Interviewer: How does a small helical protein grip a site made largely of loops, where greasy side chains and exposed backbone lie close to acidic groups?

Designer: It has to cover the nonpolar patches while giving polar partners to the groups it buries. That is the problem on our target, ribosomal RNA small subunit methyltransferase G from Eggerthellaceae. The structures and all effects on binding are computed, judged from how a structure predictor rates the interface, and none is measured.

Interviewer: The target sequence is: MQYEISSHKQACMEQYLKAVLEVNKKVNLTRIDSFKQGLLLHIEDSLGGLPEFMDALLGPALDLGSGGGFPGVPLSLAAERPIVLLDSVEKKVKAVRTILSDLNLGSSISAQVGRAEERALKSPSSFSVVVARAVSSLPSLCELASPLLHNDGQLICYKSNEYRDELEQAKAISKKVAMKFVSARELVLSDDVTERTIIVFEKSGEPTVKLPRRPGMAQKRPYKE

The starting binder, an 89-residue minibinder, is: MSLANRILARRLLAYAKRLDPELAESPAASMEYIAGLPGEKILAHYRRLAGRLRRDRERGVPFSERAERKLRYYSRIVEFLERELAARR

In silico complex, binder last:
Amino acid sequence: MQYEISSHKQACMEQYLKAVLEVNKKVNLTRIDSFKQGLLLHIEDSLGGLPEFMDALLGPALDLGSGGGFPGVPLSLAAERPIVLLDSVEKKVKAVRTILSDLNLGSSISAQVGRAEERALKSPSSFSVVVARAVSSLPSLCELASPLLHNDGQLICYKSNEYRDELEQAKAISKKVAMKFVSARELVLSDDVTERTIIVFEKSGEPTVKLPRRPGMAQKRPYKE
Amino acid sequence: MSLANRILARRLLAYAKRLDPELAESPAASMEYIAGLPGEKILAHYRRLAGRLRRDRERGVPFSERAERKLRYYSRIVEFLERELAARR
Repeated sequence: MQYEISSHKQACMEQYLKAVLEVNKKVNLTRIDSFKQGLLLHIEDSLGGLPEFMDALLGPALDLGSGGGFPGVPLSLAAERPIVLLDSVEKKVKAVRTILSDLNLGSSISAQVGRAEERALKSPSSFSVVVARAVSSLPSLCELASPLLHNDGQLICYKSNEYRDELEQAKAISKKVAMKFVSARELVLSDDVTERTIIVFEKSGEPTVKLPRRPGMAQKRPYKE
Repeated sequence: MSLANRILARRLLAYAKRLDPELAESPAASMEYIAGLPGEKILAHYRRLAGRLRRDRERGVPFSERAERKLRYYSRIVEFLERELAARR
């Protein structure tokens, strides 16, 4: 089923993007500094994973390493689904929170300061879907998302088309971190040249190792098998 | 948040637990989360879950016993919600 975005939802996403670009002049929320590129590389790119986000298990949603709120804000608006935007950089979180408040989005979209590991200890297995763009390698993301997700919950990753080696690494640790590969869907954005891959993993029982590990270990010393 | 939503949420959670206690244990299976959503949105979501699994089965994707269990569970939740929401009119 195709997901149509209403003109009102699109306008809200564009208003959010404009606010991000204005704040970006003082706080580095994104490397993208033009509205035209933001429409493509933030809004359209975020919506590339909307089918997977809509098909995810009902329940709380998290954008891991959310930065300027992408993909989390466009996904939340399109799906009418509350989301937590988690980022460890307090300055970015405060900026996003102000934008959300100014646009009256704060009741459904919550920007929070923290690391994935710390959040998993505070609220273990409390999310049904985790989305992540440009945060870490796939094996590291699987390890980070595993203790955040309830069983059958899903991790949705936004990657370039150079994902295959990372995917094999993530599959190799699947049992260890209890994150099973579900699908990889390649797409091209409306510029006909920007390639993306949406990759889905599903929480499949309990890890065979204690998770989360100390902050940074998932990225610094990823499991190999 | 209406009393009707809270009653529907309680009935749904009790029914889901009887169907499959393991699948029913999720963050979405809380009174606070479920009662905060219109029943129609809950129904639409479970229809999408069941529909995706049916398409996977039809497309020849490997279809595990757990996928069959989930399809049965979501399908029964859909039927339950259809009855409950029809009764509220």

Where do they meet?

Designer: The binder's second and third helices flank the target's stretch from M54 to P60. The second also reaches the target's H150, and the fourth faces its acidic D152 and E202. Each design is compared with the parent, meaning the best design so far.

Interviewer: We begin with two binder substitutions, A to E at position 28 and K to N at position 70.

Designer: That design is far inferior by the score, and the model cannot place it reliably. In the parent, A28 rests against the target's L58, and K70 forms salt bridges with D152 and E202. Putting an acid beside leucine and removing a positive charge could each hurt.

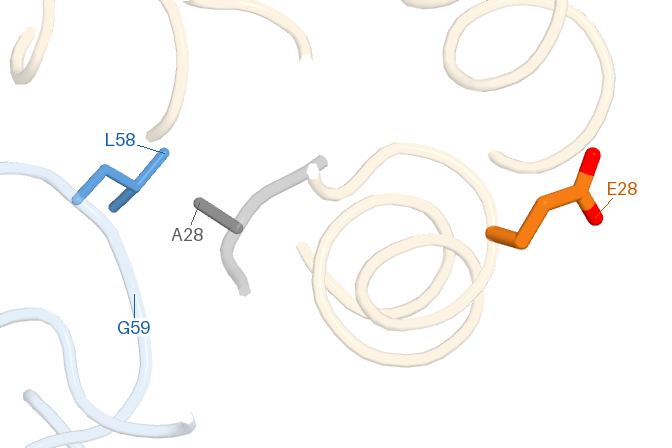
A to E at position 28, overlaid on the parent's pose near L58 and G59, with the old side chain gray, the new one orange and target residues blue. Dashes in these pictures mark polar contacts in a single prediction; a bond that most other predictions lack is treated as absent in the text.

Interviewer: What about E to D at position 25 with H to R at position 45?

Designer: It comes out far behind in the prediction, with no dependable binding mode. E25 makes a backbone hydrogen bond with the target's H150. H45, on the third helix, touches L57 and L58 and hydrogen-bonds to the backbone of A56 and L58. A long arginine may not fit there, but the pairing leaves the cause open.

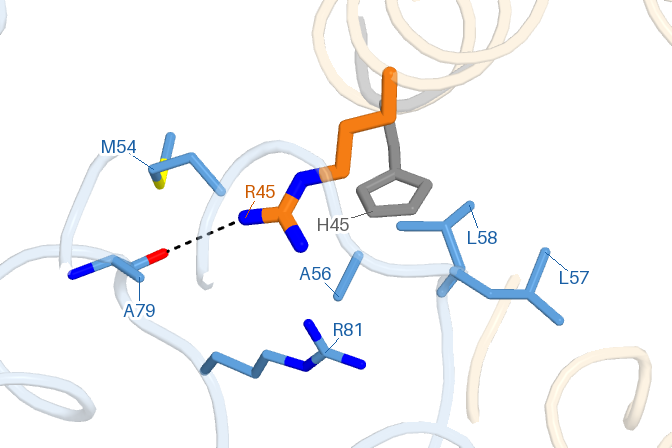
H to R at position 45, with target residues M54, A56, L57 and L58.

Interviewer: On the third helix, take R to E at position 48 and R to K at position 55.

Designer: The result is far inferior by the score, and its placement is uncertain. R48 lies against the target's M54 and hydrogen-bonds to its backbone, while the binder's R55 has no lasting contact. I suspect the charge reversal, since glutamate cannot donate that bond and the target's acidic D55 is nearby.

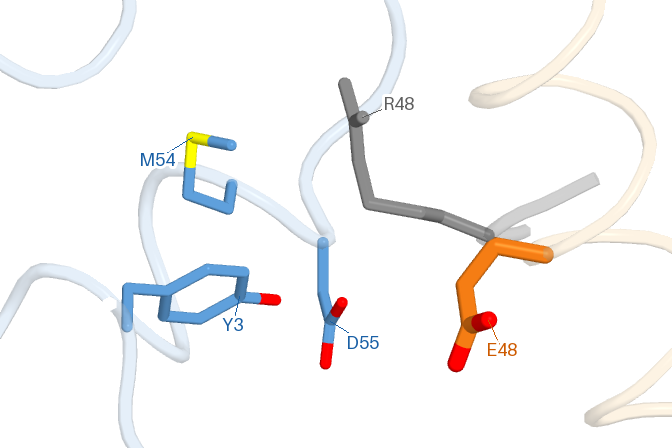
R to E at position 48, with the target's Y3, M54 and D55.

Interviewer: And K to Y at position 70, alone?

Designer: Tyrosine comes out behind in the prediction. It touches and hydrogen-bonds to D152, but lysine's salt bridges to D152 and E202 are gone. This acidic spot appears to prefer a positive charge to a neutral hydroxyl.

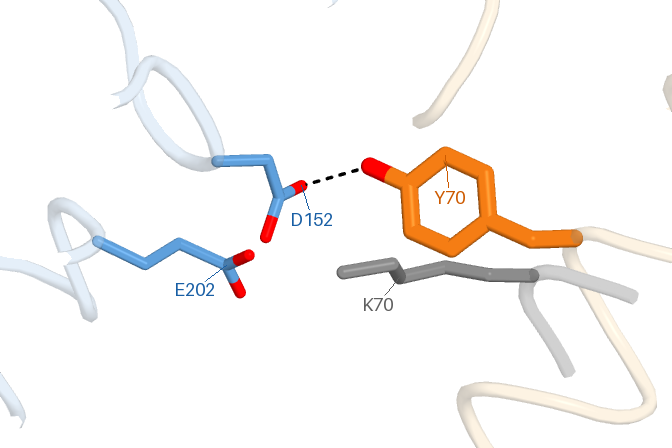
K to Y at position 70, beside the target's D152 and E202.

Interviewer: Now R to L at position 66 and Y to T at position 74, both on the fourth helix.

Designer: By the score, that design is inferior. R66's salt bridge with D152 disappears, as does Y74's faint contact with L57, and neither replacement engages the target. The binder's P27 and A28 lose contacts too. The missing charge is a plausible cause, though not an isolated one.

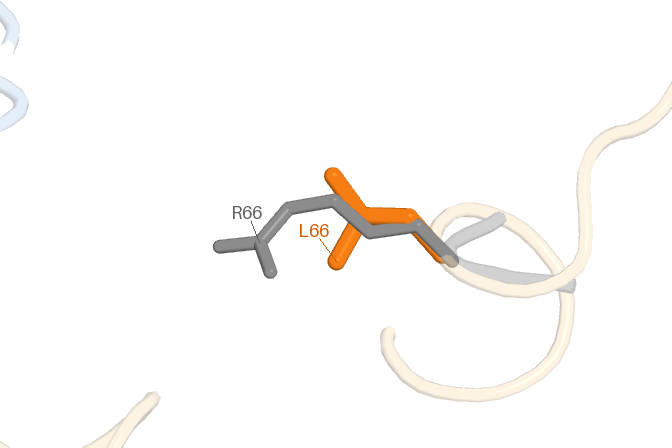
R to L at position 66, with the old binder overlaid on the new pose and no target residue near enough to draw.

Interviewer: What does E to F at position 25 do?

Designer: It is about level in the prediction. The ring settles against the target's L58 and H150, replacing the backbone hydrogen bond. The binder's R52 gains a salt bridge with D55, while its P27 loses contacts. Gains and losses seem to cancel, and the parent stays.

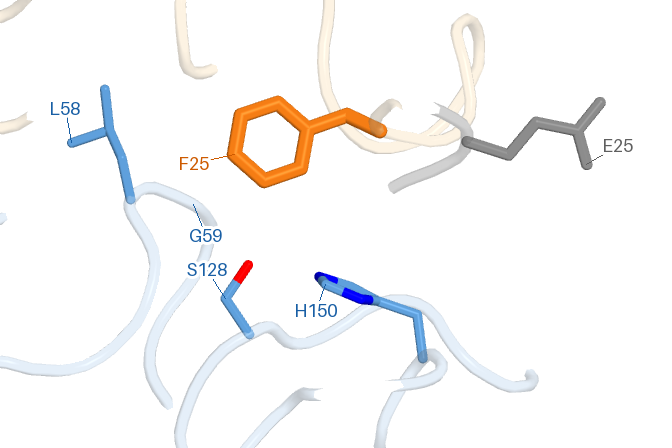
E to F at position 25, among target residues L58, G59, S128 and H150.

Interviewer: Consider R to N at position 48 together with R to L at position 66.

Designer: This falls far behind in the prediction, with no trustworthy docked structure. The arginines that meet the target's M54 and D152 both go. Short, polar asparagine may cover methionine poorly, and leucine cannot pair with an acid, but I cannot divide the blame.

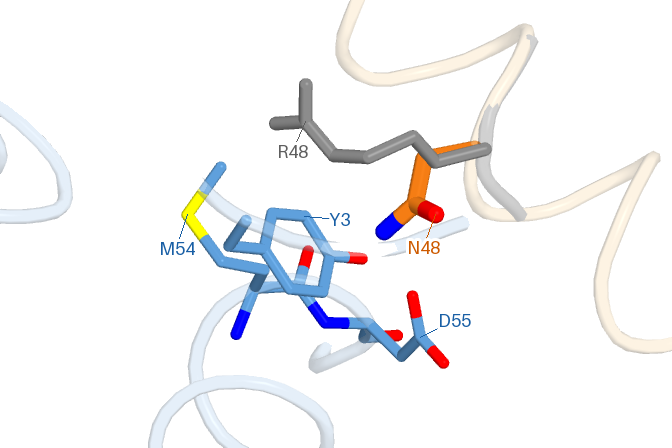
R to N at position 48, overlaid on the parent's pose near Y3, M54 and D55.

Interviewer: How about just R to Y at position 48?

Designer: It is far inferior by the score. The model finds no convincing arrangement, so this substitution alone is enough to upset the interface. Perhaps a broad, rigid ring cannot lie along M54 as arginine's flexible chain does.

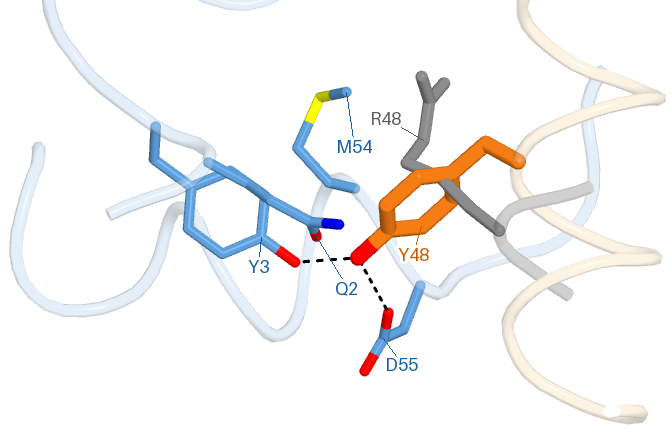
R to Y at position 48, with the target's Q2, Y3, M54 and D55.

Interviewer: And H to I at position 45?

Designer: The design lands far behind in the prediction, without a reliable placement. Isoleucine is greasy enough for the target's L57 and L58, but its side chain cannot make histidine's hydrogen bonds to the loop backbone. I infer that this position needs a compact polar ring.

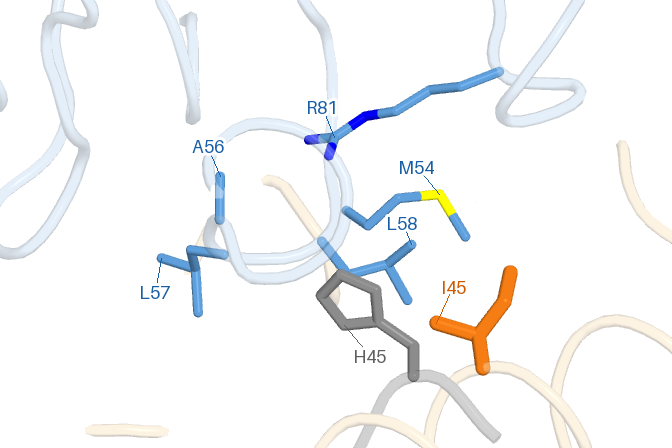
H to I at position 45, with target residues including A56, L57 and L58.

Interviewer: What happens with R to L at position 48?

Designer: The score is essentially unchanged, so the parent stays. Leucine only grazes the target's Y3 and M54, and the backbone hydrogen bond is lost. That bond and the charge therefore look dispensable. What leucine shares with arginine, a stretch of aliphatic carbon without a bulky ring, may matter more.

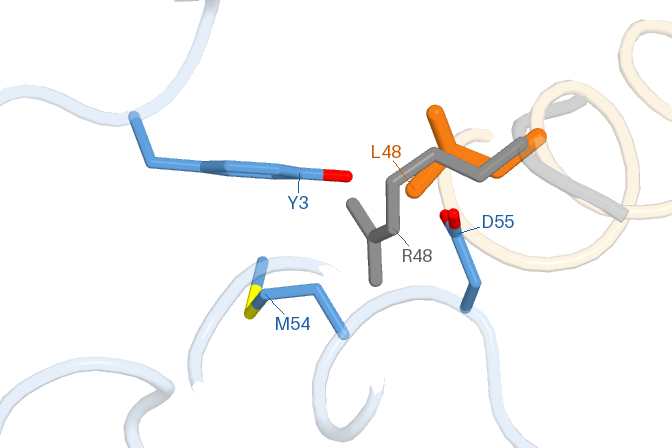
R to L at position 48, near the target's Y3, M54 and D55.

Interviewer: Next is K to R at position 70.

Designer: Arginine is superior by the score, and this design becomes the parent. Like lysine, it touches D152 and forms salt bridges with D152 and E202. Its broader charged group might span the acids more comfortably, but the contacts themselves do not explain the gain.

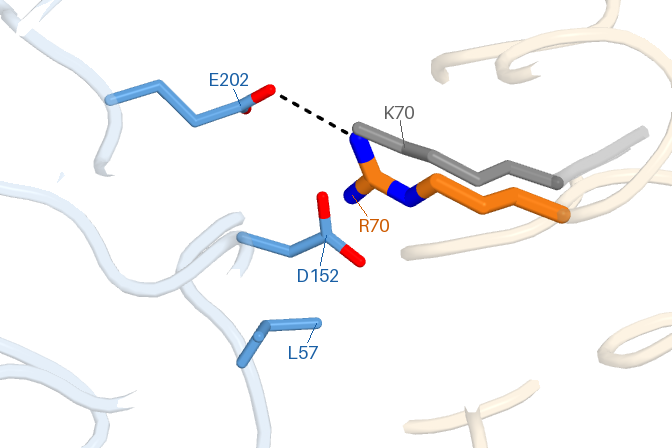
K to R at position 70, with the target's L57, D152 and E202.

Interviewer: With R70 in place, what about A to I at position 28?

Designer: That comes out behind in the prediction. Alanine touches the target's L58, whereas isoleucine meets P60 and S126, and the binder's neighboring P27 loses P60 and H150. The larger side chain seems to displace existing contacts on the second helix.

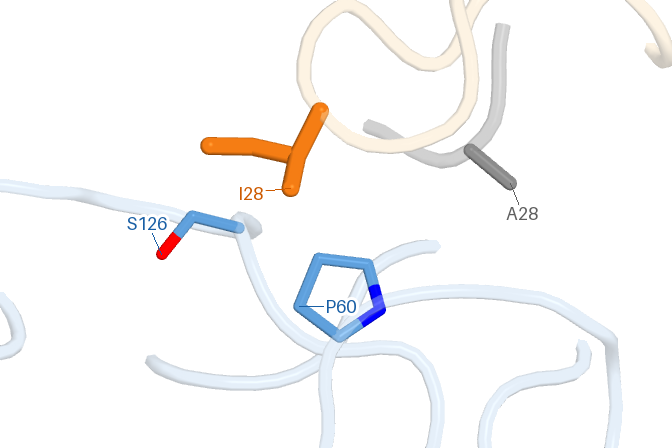
A to I at position 28, with the old binder overlaid on the new pose beside P60 and S126.

Interviewer: Take S to G at position 26 and L to Y at position 49.

Designer: The pair comes out ahead in the prediction, and both carry forward. Y49 keeps leucine's contact with the target's L57 and adds a hydrogen bond to E202, which suits a spot between greasy and acidic surfaces. G26 only brushes H150, where serine sat against it. The binder also shifts: its E22 and E25 reach N151, while P27 loses contacts. Neither substitution can claim the gain alone.

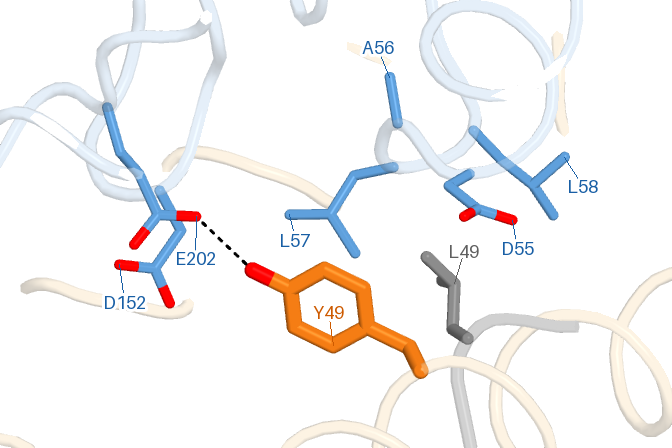
L to Y at position 49, with target residues including A56, L57, D152 and E202.

Interviewer: From that parent, L to R at position 23?

Designer: It is inferior by the score. Leucine leans on the target's D152, and arginine makes a salt bridge there. However, the binder's R66 loses its own bridge to D152, and hydrogen bonds from S30 to L58 and from Y49 to E202 vanish. The new charge may compete for an acid that already has partners.

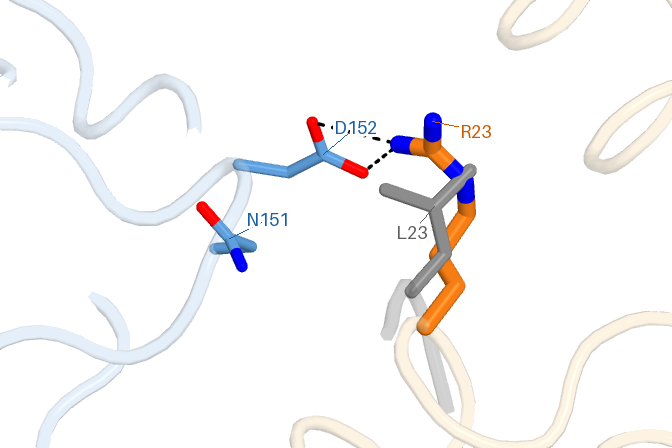
L to R at position 23, beside the target's N151 and D152.

Interviewer: What about R to K at position 70, restoring the starting residue?

Designer: Lysine is now superior by the score, giving a new parent. The salt bridges to D152 and E202 persist, while the binder's Y33 gains contact with P60, and I34 and Y46 with L58. Some contacts with N151 go. Since arginine leads in the earlier background, the preference probably depends on how the whole binder sits.

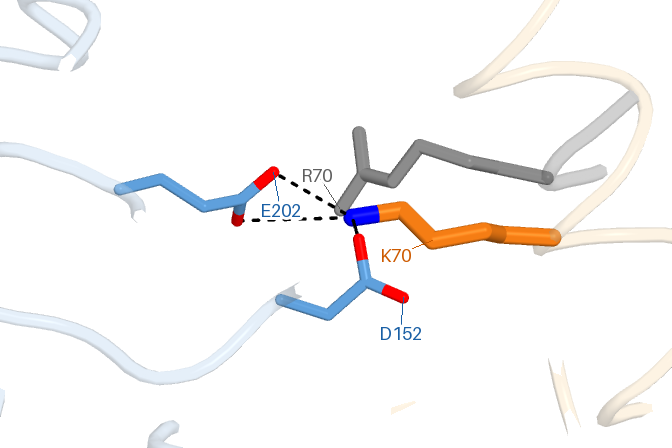
R to K at position 70, with the target's D152 and E202.

Interviewer: Now L to R at position 23 with Y to L at position 49.

Designer: That drops far behind in the prediction. R23 again pairs with D152. In this parent Y49 covers the target's A56 and L57, whereas leucine merely skims D55 and L57. Y33 loses P60 and I34 loses L58 as well. Losing the ring plausibly contributes, though both substitutions may cost something.

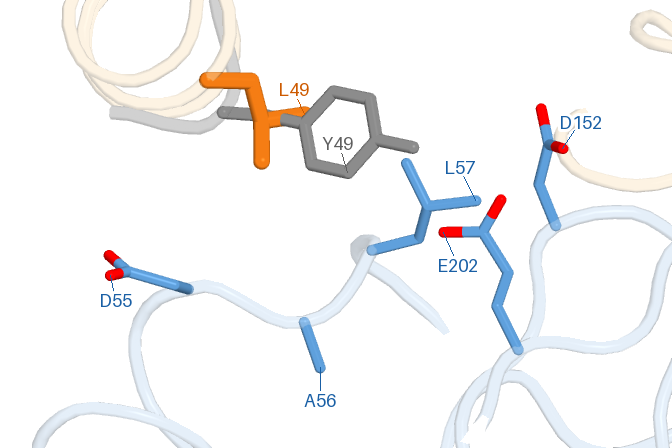
Y to L at position 49, with target residues including D55, A56 and L57.

Interviewer: And L to R at position 23 with Y to F at position 73?

Designer: The prediction puts it about even with the parent, which stays. R23 bridges to D152, which leucine hardly reaches, but Y33 loses P60, and I34 and Y46 lose L58. Neither residue at position 73 holds a target contact. Again the added salt bridge comes with losses elsewhere and no net gain.

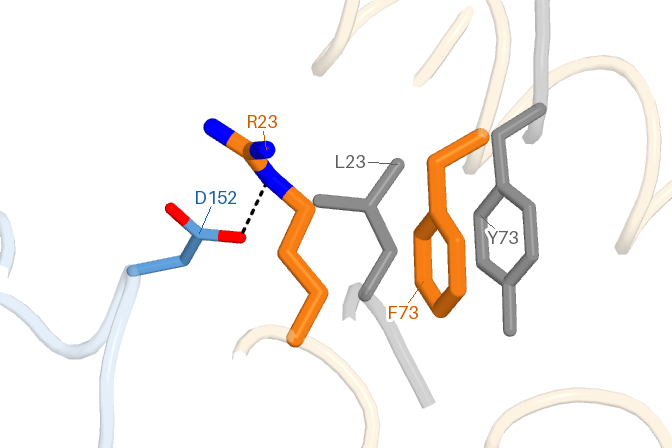
L to R at position 23 and Y to F at position 73, with the target's D152.

Interviewer: Which design is best overall?

Designer: The one with S to G at position 26 and L to Y at position 49, and lysine back at position 70. It is far superior to the start by the score, with a confidently predicted interface.

Its sequence is: MSLANRILARRLLAYAKRLDPELAEGPAASMEYIAGLPGEKILAHYRRYAGRLRRDRERGVPFSERAERKLRYYSRIVEFLERELAARR

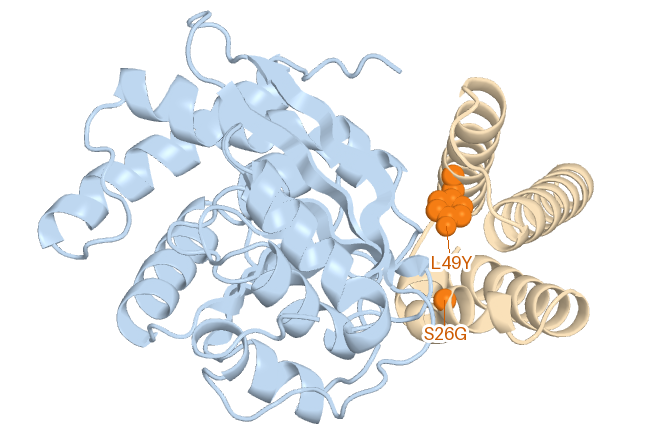
The whole final complex, with the target pale blue, the binder pale orange and side chains that differ from the start as orange spheres.

Interviewer: So what does this target want from a binder?

Designer: The predictions favor broad cover of the target's L57 and L58. The binder's Y33, I34, L37, H45 and Y46 surround L58, while Y49 and Y74 meet L57. They favor histidine at position 45, tyrosine at 49 in company with glycine at 26, a small residue at 28, and arginine or leucine at 48 beside M54.

Around that patch, they favor positive charges facing the target's acids: K70 toward D152 and E202, R66 toward D152, and R55 toward D55. Hydrogen bonds from S30 to the L58 backbone and S128, and from E25 to N151, complete the modelled edge.

They disfavor isoleucine at 28 or 45 and tyrosine at 48 or 70, and give no support to glutamate or asparagine at 48 or an extra arginine at 23. A new contact is worth little in these predictions if it disturbs the ones already there.